Tuning an antibody against the toxin YoeB

The target is the bacterial toxin YoeB: MIEIVYSRSFLKDAKHLPAATQTKLADVIVLLSIHPFDTRLHTKKLSGELTGYFSCRITRDWRVIFLFHDKDTIELLAVGHRKDMYR

The starting antibody Fv is: VH: QVQLVQSGAEVKKPGASVKVSCKASGYTFTNYFINWVRQAPRQGLEWMGMILPYSGETRYAQKFKDRVTMTRDTSTSTVYMELSSLRSEDTAVYYCARDPIILVPGALDYWGQGTLVTVSS VL: DIVMTQTPLSLSVTPGQPASISCRSSESLQRSYGVYYLYWYLHKPGQPPQLLIYLLDDRASGVPDRFSGSGSGTDFTLKISRVEAEDVGVYYCMQSLKGLSTFGGGTKVEIK

Folding the sequences together gives this model.
Amino acid sequence: MIEIVYSRSFLKDAKHLPAATQTKLADVIVLLSIHPFDTRLHTKKLSGELTGYFSCRITRDWRVIFLFHDKDTIELLAVGHRKDMYR
Amino acid sequence: QVQLVQSGAEVKKPGASVKVSCKASGYTFTNYFINWVRQAPRQGLEWMGMILPYSGETRYAQKFKDRVTMTRDTSTSTVYMELSSLRSEDTAVYYCARDPIILVPGALDYWGQGTLVTVSS
Amino acid sequence: DIVMTQTPLSLSVTPGQPASISCRSSESLQRSYGVYYLYWYLHKPGQPPQLLIYLLDDRASGVPDRFSGSGSGTDFTLKISRVEAEDVGVYYCMQSLKGLSTFGGGTKVEIK
């Protein structure tokens, strides 16, 4: 089981999500802790200014940004609408 | 309403095993860790371990890792804690507690009513 | 295991007066900038333990604002600005770094 580390910005973002999205986010975090590259997550390696980070999908429109500290540890950095992920 | 309801008090002899149940309701059972915490008479709270009901994966305190087994049944939304090779020092009230994955991670936000386990010869 | 050292062992307080409980960890409880995996609980007689403070300084739902948490490094404090009769019980700090939790030894708070 992969350890999940929560950043301050992630915790702040998560509090402002719609309740239905928060429930799905919990499902996503569970799946990340088990298999971060499960096809249901649509995990993608990011490029450019976000090189070294990854994204995965809560729904079509909602994304989680994260990084690996090592093979057994993920830090959650942000969660938000896909239109807002570059702020 | 979130509830954790535990099985009733038990009396055991040294060397036996005990299995305490914790039935969850009022929330999505598979998305919250369940932790087990005990308190012996005139002692403080002692963390024993946790289980993730989604996968059944567990983490145990080093002190208990060789004697404790936590399992779950997702069809009944129930977690079980089994402690083997009981000693008199294992006489305690055993609690299950819910541990959220988001918003308040790591917090034990709702607790069961507790289960007294008495180990006497 | 991360050792949590809690002081004092007990505290006798005149109603309406402040109380302060200290907790020290054997190592840092921070895995991400500004996030401390430090929690406070109250165990009242005849009830299960109750969450008061999570992640250093956030109050749990329904917890009065007379309770506040603070700290830095490895030193943490729970303050009660005005102790009331309903606040009697044993207070515990807890760490939950890396999903392996440990409790402090507890502080019994009584009304004198």

The site spans YoeB's N-terminal strand, around Tyr6, and a helical surface that includes Leu11, Ile29, Val30 and Ile34. Antibody residues are marked heavy or light, unmarked ones belong to YoeB, and numbering is sequential along each chain. All structures and outcomes here are computed rather than measured.

Heavy Ile101, in CDR-H3, rests against Ile29 and hydrogen-bonds to Tyr6 through its backbone. Does predicted binding get worse or better with heavy I101R? Worse, most likely. Arginine keeps the backbone bond but loses Ile29, suggesting that a long, charged side chain suits this nonpolar patch poorly.

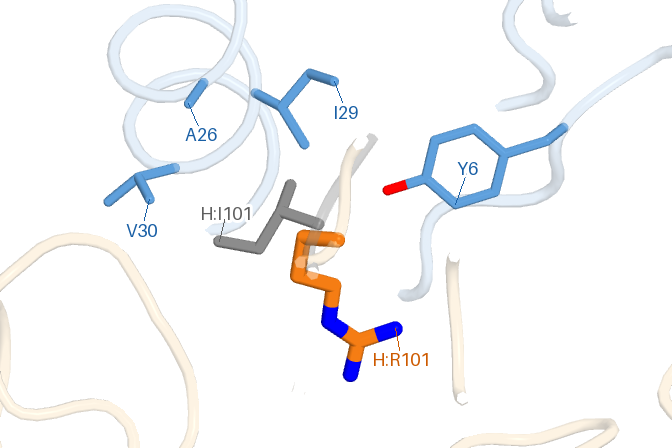
Heavy I101R, with the old side chain gray, the new one orange, and target Tyr6, Ala26, Ile29 and Val30 blue. Each close-up shows one of several predicted models, with close polar atoms joined by dashes; the text follows the consensus of the predictions, so the two can differ.

Heavy Leu52, in CDR-H2, touches Met1 and Val30. In CDR-L1, light Arg31 forms a salt bridge with Glu3, and light Tyr37 hydrogen-bonds to Tyr6's backbone. Do heavy L52I, light R31G and light Y37M together compromise binding? Yes, severely, according to the prediction. The mutant cannot be placed reliably on the target. Removing two polar anchors may be why, but no single edit can be blamed.

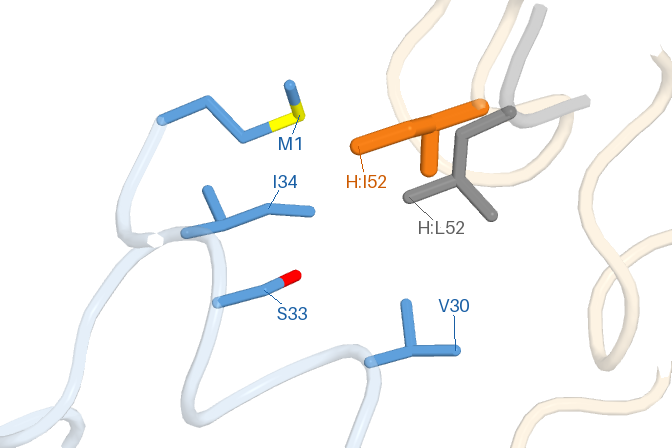
Heavy L52I with target Met1, Val30, Ser33 and Ile34.

Heavy Asn31, in CDR-H1, lies against Ala26 and hydrogen-bonds to Asp27. Is the heavy N31Y mutant a poorer binder than the running best, still the starting design? Yes, it is predicted to be poorer. Tyrosine keeps the bond and trades Ala26 for Val30; its ring may be too bulky this close to the helix.

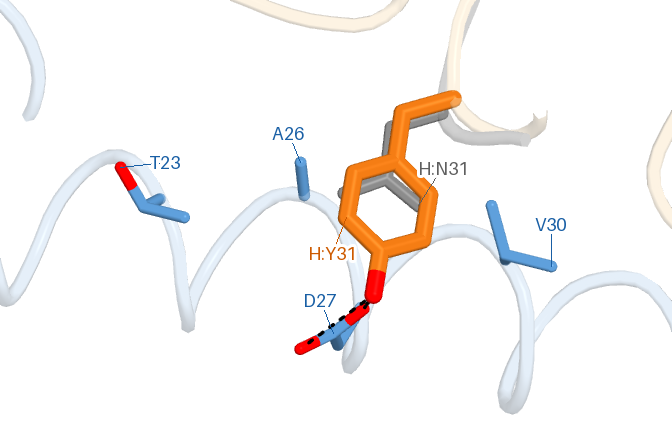
Heavy N31Y with target Thr23, Ala26, Asp27 and Val30.

Heavy Glu57, in CDR-H2, touches Met1. Does heavy E57D leave the target bound more firmly? Yes, more firmly in the model, and this becomes the running best. Aspartate still touches Met1, while heavy Asn31 gains Val30 and heavy Ile102 gains Ala26. Carrying the same charge on a shorter side chain may let neighbouring loops settle closer.

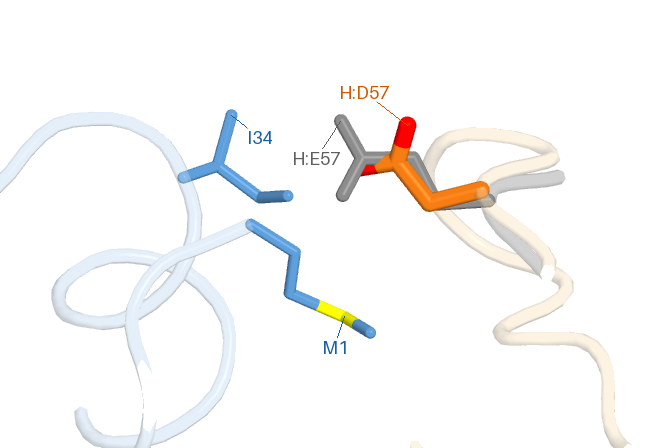
Heavy E57D with target Met1 and Ile34.

Light Val35, in CDR-L1, nestles against Ser7, Arg8 and Leu11. What should we expect light V35E to do to binding? The prediction is a large weakening. Glutamate gains a salt bridge with Arg8 and hydrogen bonds to the target's backbone, but loses Leu11, and heavy Ile102 loses Ala26 and Ile29. The polar gains apparently cannot repay the lost nonpolar packing.

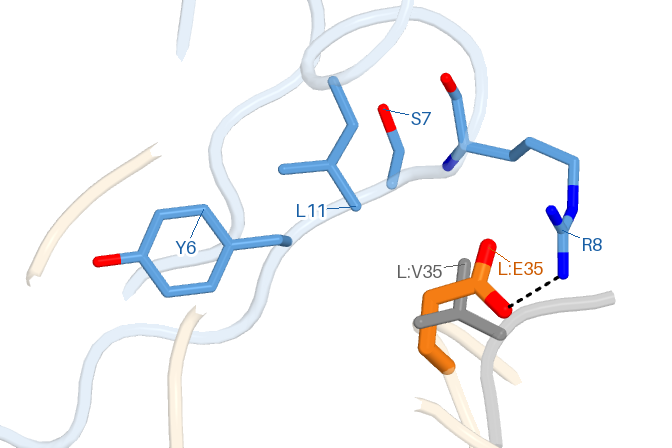
Light V35E with target Tyr6, Ser7, Arg8 and Leu11.

Heavy Ile102, in CDR-H3, meets Gln22, Leu25, Ala26 and Ile29. Does heavy I102V give the target a stronger partner? Yes, a stronger predicted partner, and the edit is kept. Valine touches only Leu25 and Ile29, so the contacts alone do not explain the gain. Perhaps the smaller branched side chain fits the helix with less strain.

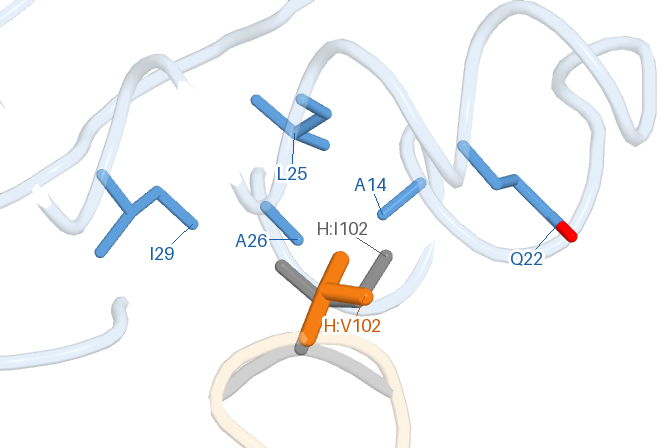
Heavy I102V with target Gln22, Leu25, Ala26 and Ile29.

In CDR-H2, heavy Tyr54 covers Val30, Leu31 and Ile34, and heavy Arg59 hydrogen-bonds to Met1's backbone. Light Tyr33, in CDR-L1, only grazes Arg8. Is predicted binding worse or better with heavy Y54N, heavy R59F and light Y33W? Far worse, and no dependable bound structure emerges. Losing the ring's packing and the arginine's bond could both matter, though the edits cannot be separated.

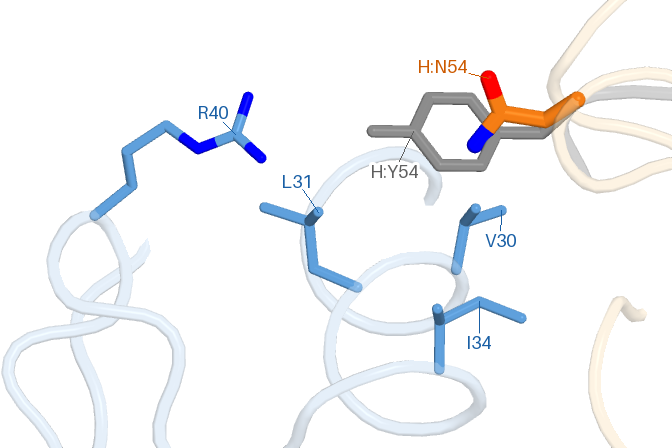
Heavy Y54N, laid onto the earlier design's pose, with target Val30, Leu31, Ile34 and Arg40.

Light Lys98, in CDR-L3, leans on Glu3. Does light K98G compromise binding? No, predicted binding is about the same, and the running best stands. Glycine hardly reaches Glu3, so the lysine's contact probably contributes little.

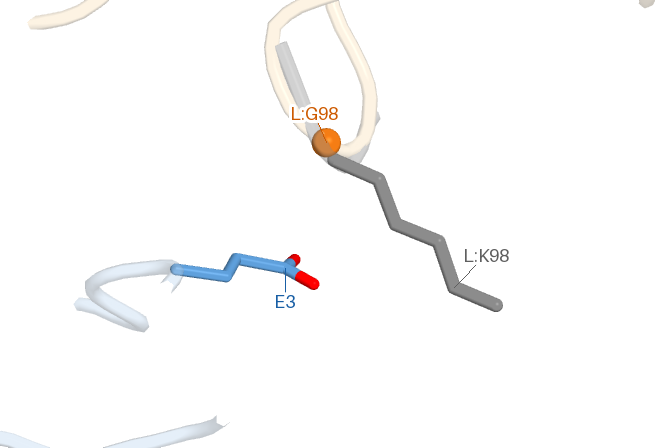
Light K98G with target Glu3.

Light Leu100, also in CDR-L3, makes no lasting contact with the target. Is the light L100R mutant a poorer binder? No, it is modelled as roughly equivalent, and the edit is not kept. Arginine also fails to engage YoeB, which probably explains why the added charge is tolerated.

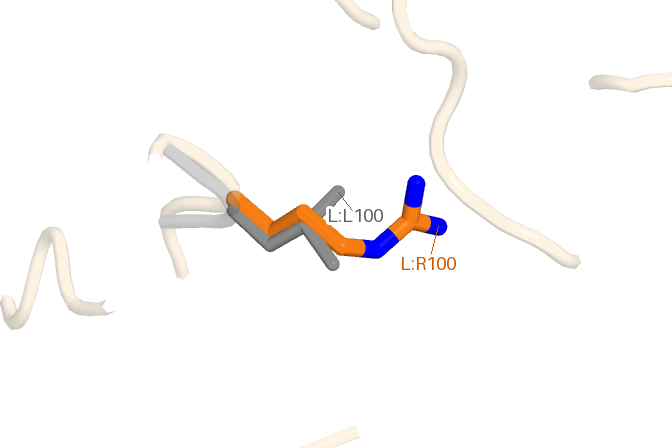
Light L100R, with no target residue close enough to draw.

Light Val35 still sits against Ser7, Arg8 and Leu11. Does light V35G leave the target held more firmly? No, far less firmly in the prediction. Glycine merely brushes Tyr6, light Ser32 loses its hydrogen bond to Glu75, and light Tyr33 picks up Val5, His69 and Thr73. Valine seems both to supply packing and to hold the loop in position.

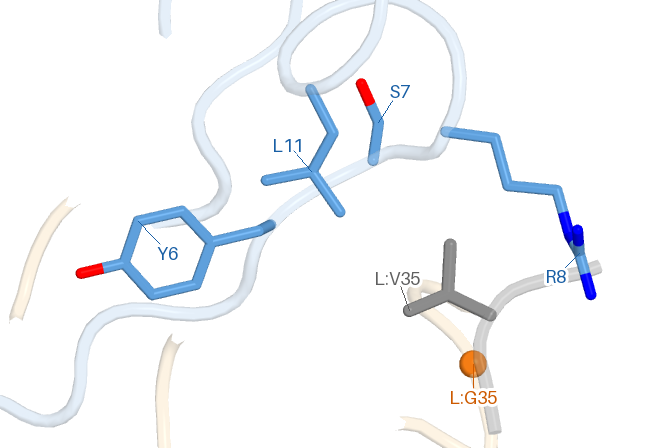
Light V35G with target Tyr6, Ser7, Arg8 and Leu11.

Heavy Asn31 now touches Ala26 and Val30 while bonding to Asp27. In CDR-H3, heavy Asp99 has no stable target contact, and heavy Ile101 holds Tyr6 and Ile29. What do heavy N31S, D99Q and I101V together do to binding? They are predicted to strengthen it, and all three join the running best. Serine keeps the Asp27 bond, glutamine stays off the target, and valine adds Ala26 and Val30 to isoleucine's contacts. Heavy Leu52 also gains Ile34, and heavy Tyr54 hydrogen-bonds to Arg40. Smaller side chains may allow a closer fit, but the credit belongs to the set.

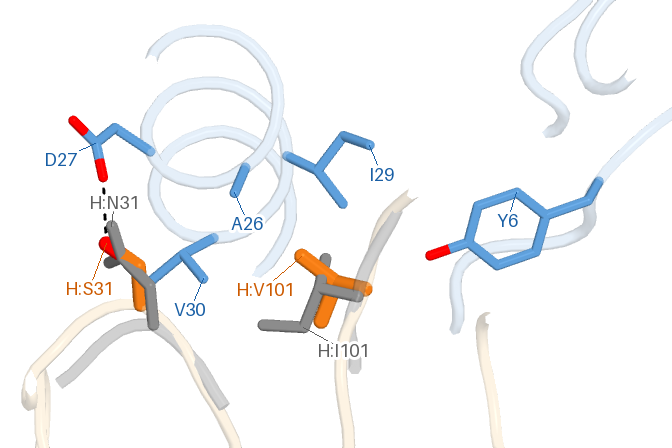
Heavy I101V and N31S with target Tyr6, Ala26, Asp27, Ile29 and Val30.

Heavy Phe33, in CDR-H1, presses against Met1. Does heavy F33L make a stronger partner for YoeB? No, about an equivalent one by prediction, so phenylalanine stays. Leucine only skims Met1, perhaps at little cost because CDR-H2 also contacts that residue.

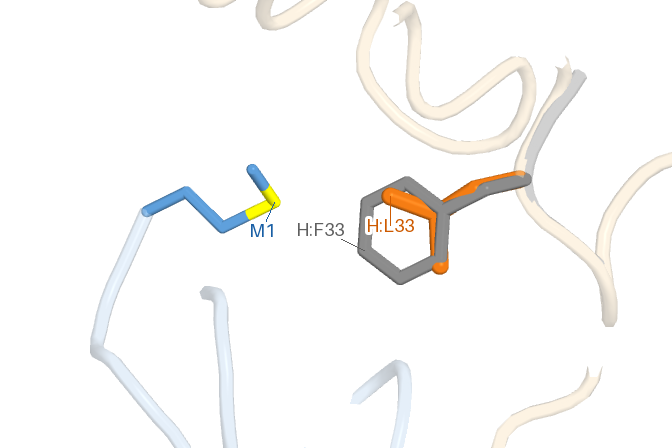
Heavy F33L with target Met1.

Heavy Val104 lies in CDR-H3 without consistently touching the target. Does predicted binding get worse or better with heavy V104H? Most likely neither, and valine stays. Histidine finds no regular partner either, suggesting that even a central binding loop can have a permissive position.

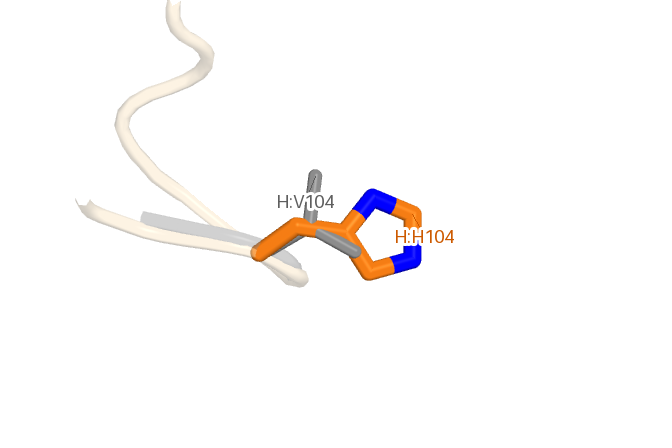
Heavy V104H, with no target residue close enough to draw.

Heavy Ser31 touches Ala26 and hydrogen-bonds to Asp27. Does heavy S31Y compromise binding? Yes, predicted binding suffers. Tyrosine touches both residues but loses the bond. Since the earlier tyrosine mutant kept that bond and still fell behind, bulk is the likelier common cause.

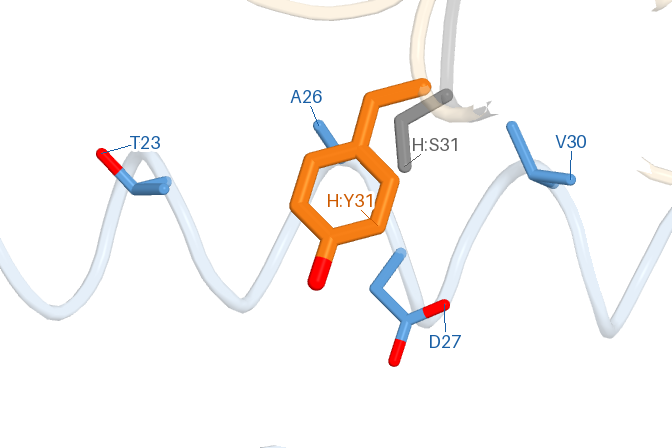
Heavy S31Y with target Thr23, Ala26, Asp27 and Val30.

In the running best, light Val35 contacts Arg8 and Leu11. Is the light V35D mutant a poorer binder? Yes, it is computed to be poorer. Aspartate forms a salt bridge with Arg8 but gives up Leu11, and light Ser32 loses its bond to Glu75. Glutamate, glycine and aspartate all lose Leu11, which points to nonpolar packing as this position's job.

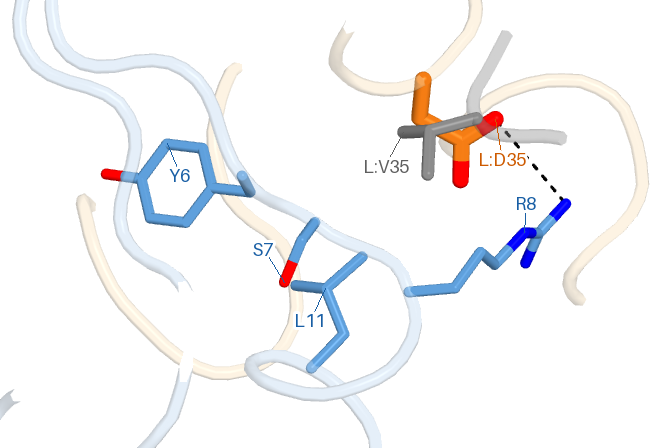
Light V35D with target Tyr6, Ser7, Arg8 and Leu11.

Heavy Leu52 now sits among Met1, Val30 and Ile34. Does heavy L52W leave the target bound more firmly? No, much less firmly in the model. Tryptophan retains only Met1, and heavy Tyr54 loses Leu31 and its bond to Arg40. The large ring probably wedges CDR-H2 away from the helix.

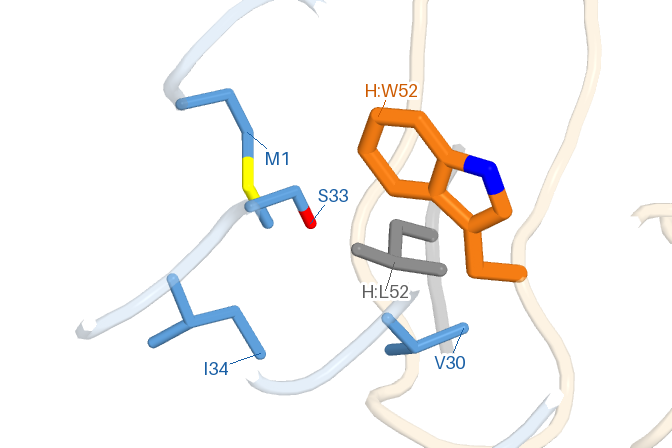
Heavy L52W with target Met1, Val30, Ser33 and Ile34.

The best design overall carries heavy N31S, E57D, D99Q, I101V and I102V, with the light chain unchanged. It is predicted to bind far better than the start, with a confidently modelled interface.

Its sequence is: VH: QVQLVQSGAEVKKPGASVKVSCKASGYTFTSYFINWVRQAPRQGLEWMGMILPYSGDTRYAQKFKDRVTMTRDTSTSTVYMELSSLRSEDTAVYYCARQPVVLVPGALDYWGQGTLVTVSS VL: DIVMTQTPLSLSVTPGQPASISCRSSESLQRSYGVYYLYWYLHKPGQPPQLLIYLLDDRASGVPDRFSGSGSGTDFTLKISRVEAEDVGVYYCMQSLKGLSTFGGGTKVEIK

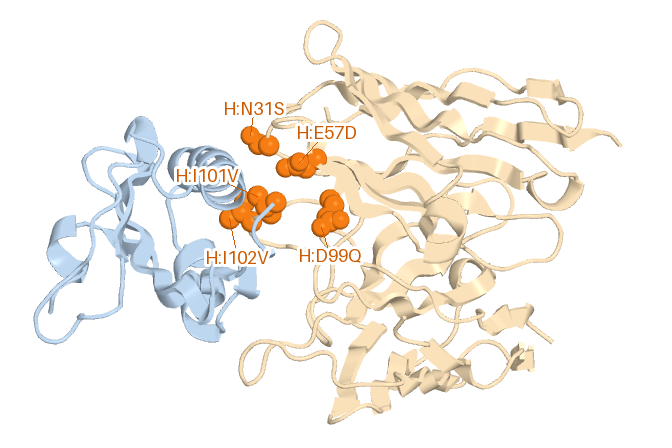
The final complex, with the target pale blue, the antibody pale orange and the changed side chains as orange spheres.

Against YoeB, the predictions favor compact side chains along the target helix from Leu25 to Ile34: valines at heavy 101 and 102, a small hydrogen-bonding residue at heavy 31, and leucine at heavy 52. Heavy Ser31 and Val101 are supported only as part of a combination. Beside Met1, heavy 57 does better with the shorter acid, and light 35 needs a modest nonpolar side chain against Leu11.

Heavy Tyr54 and Arg59 and light Arg31 and Tyr37 supply aromatic packing and polar anchors that look worth keeping, although they are changed only in groups. Heavy 33 and 104 and light 98 and 100 tolerate the edits tried. The predictions argue against large rings at heavy 31 or 52, arginine at heavy 101, and glycine or an acid at light 35, even when the acid gains a salt bridge.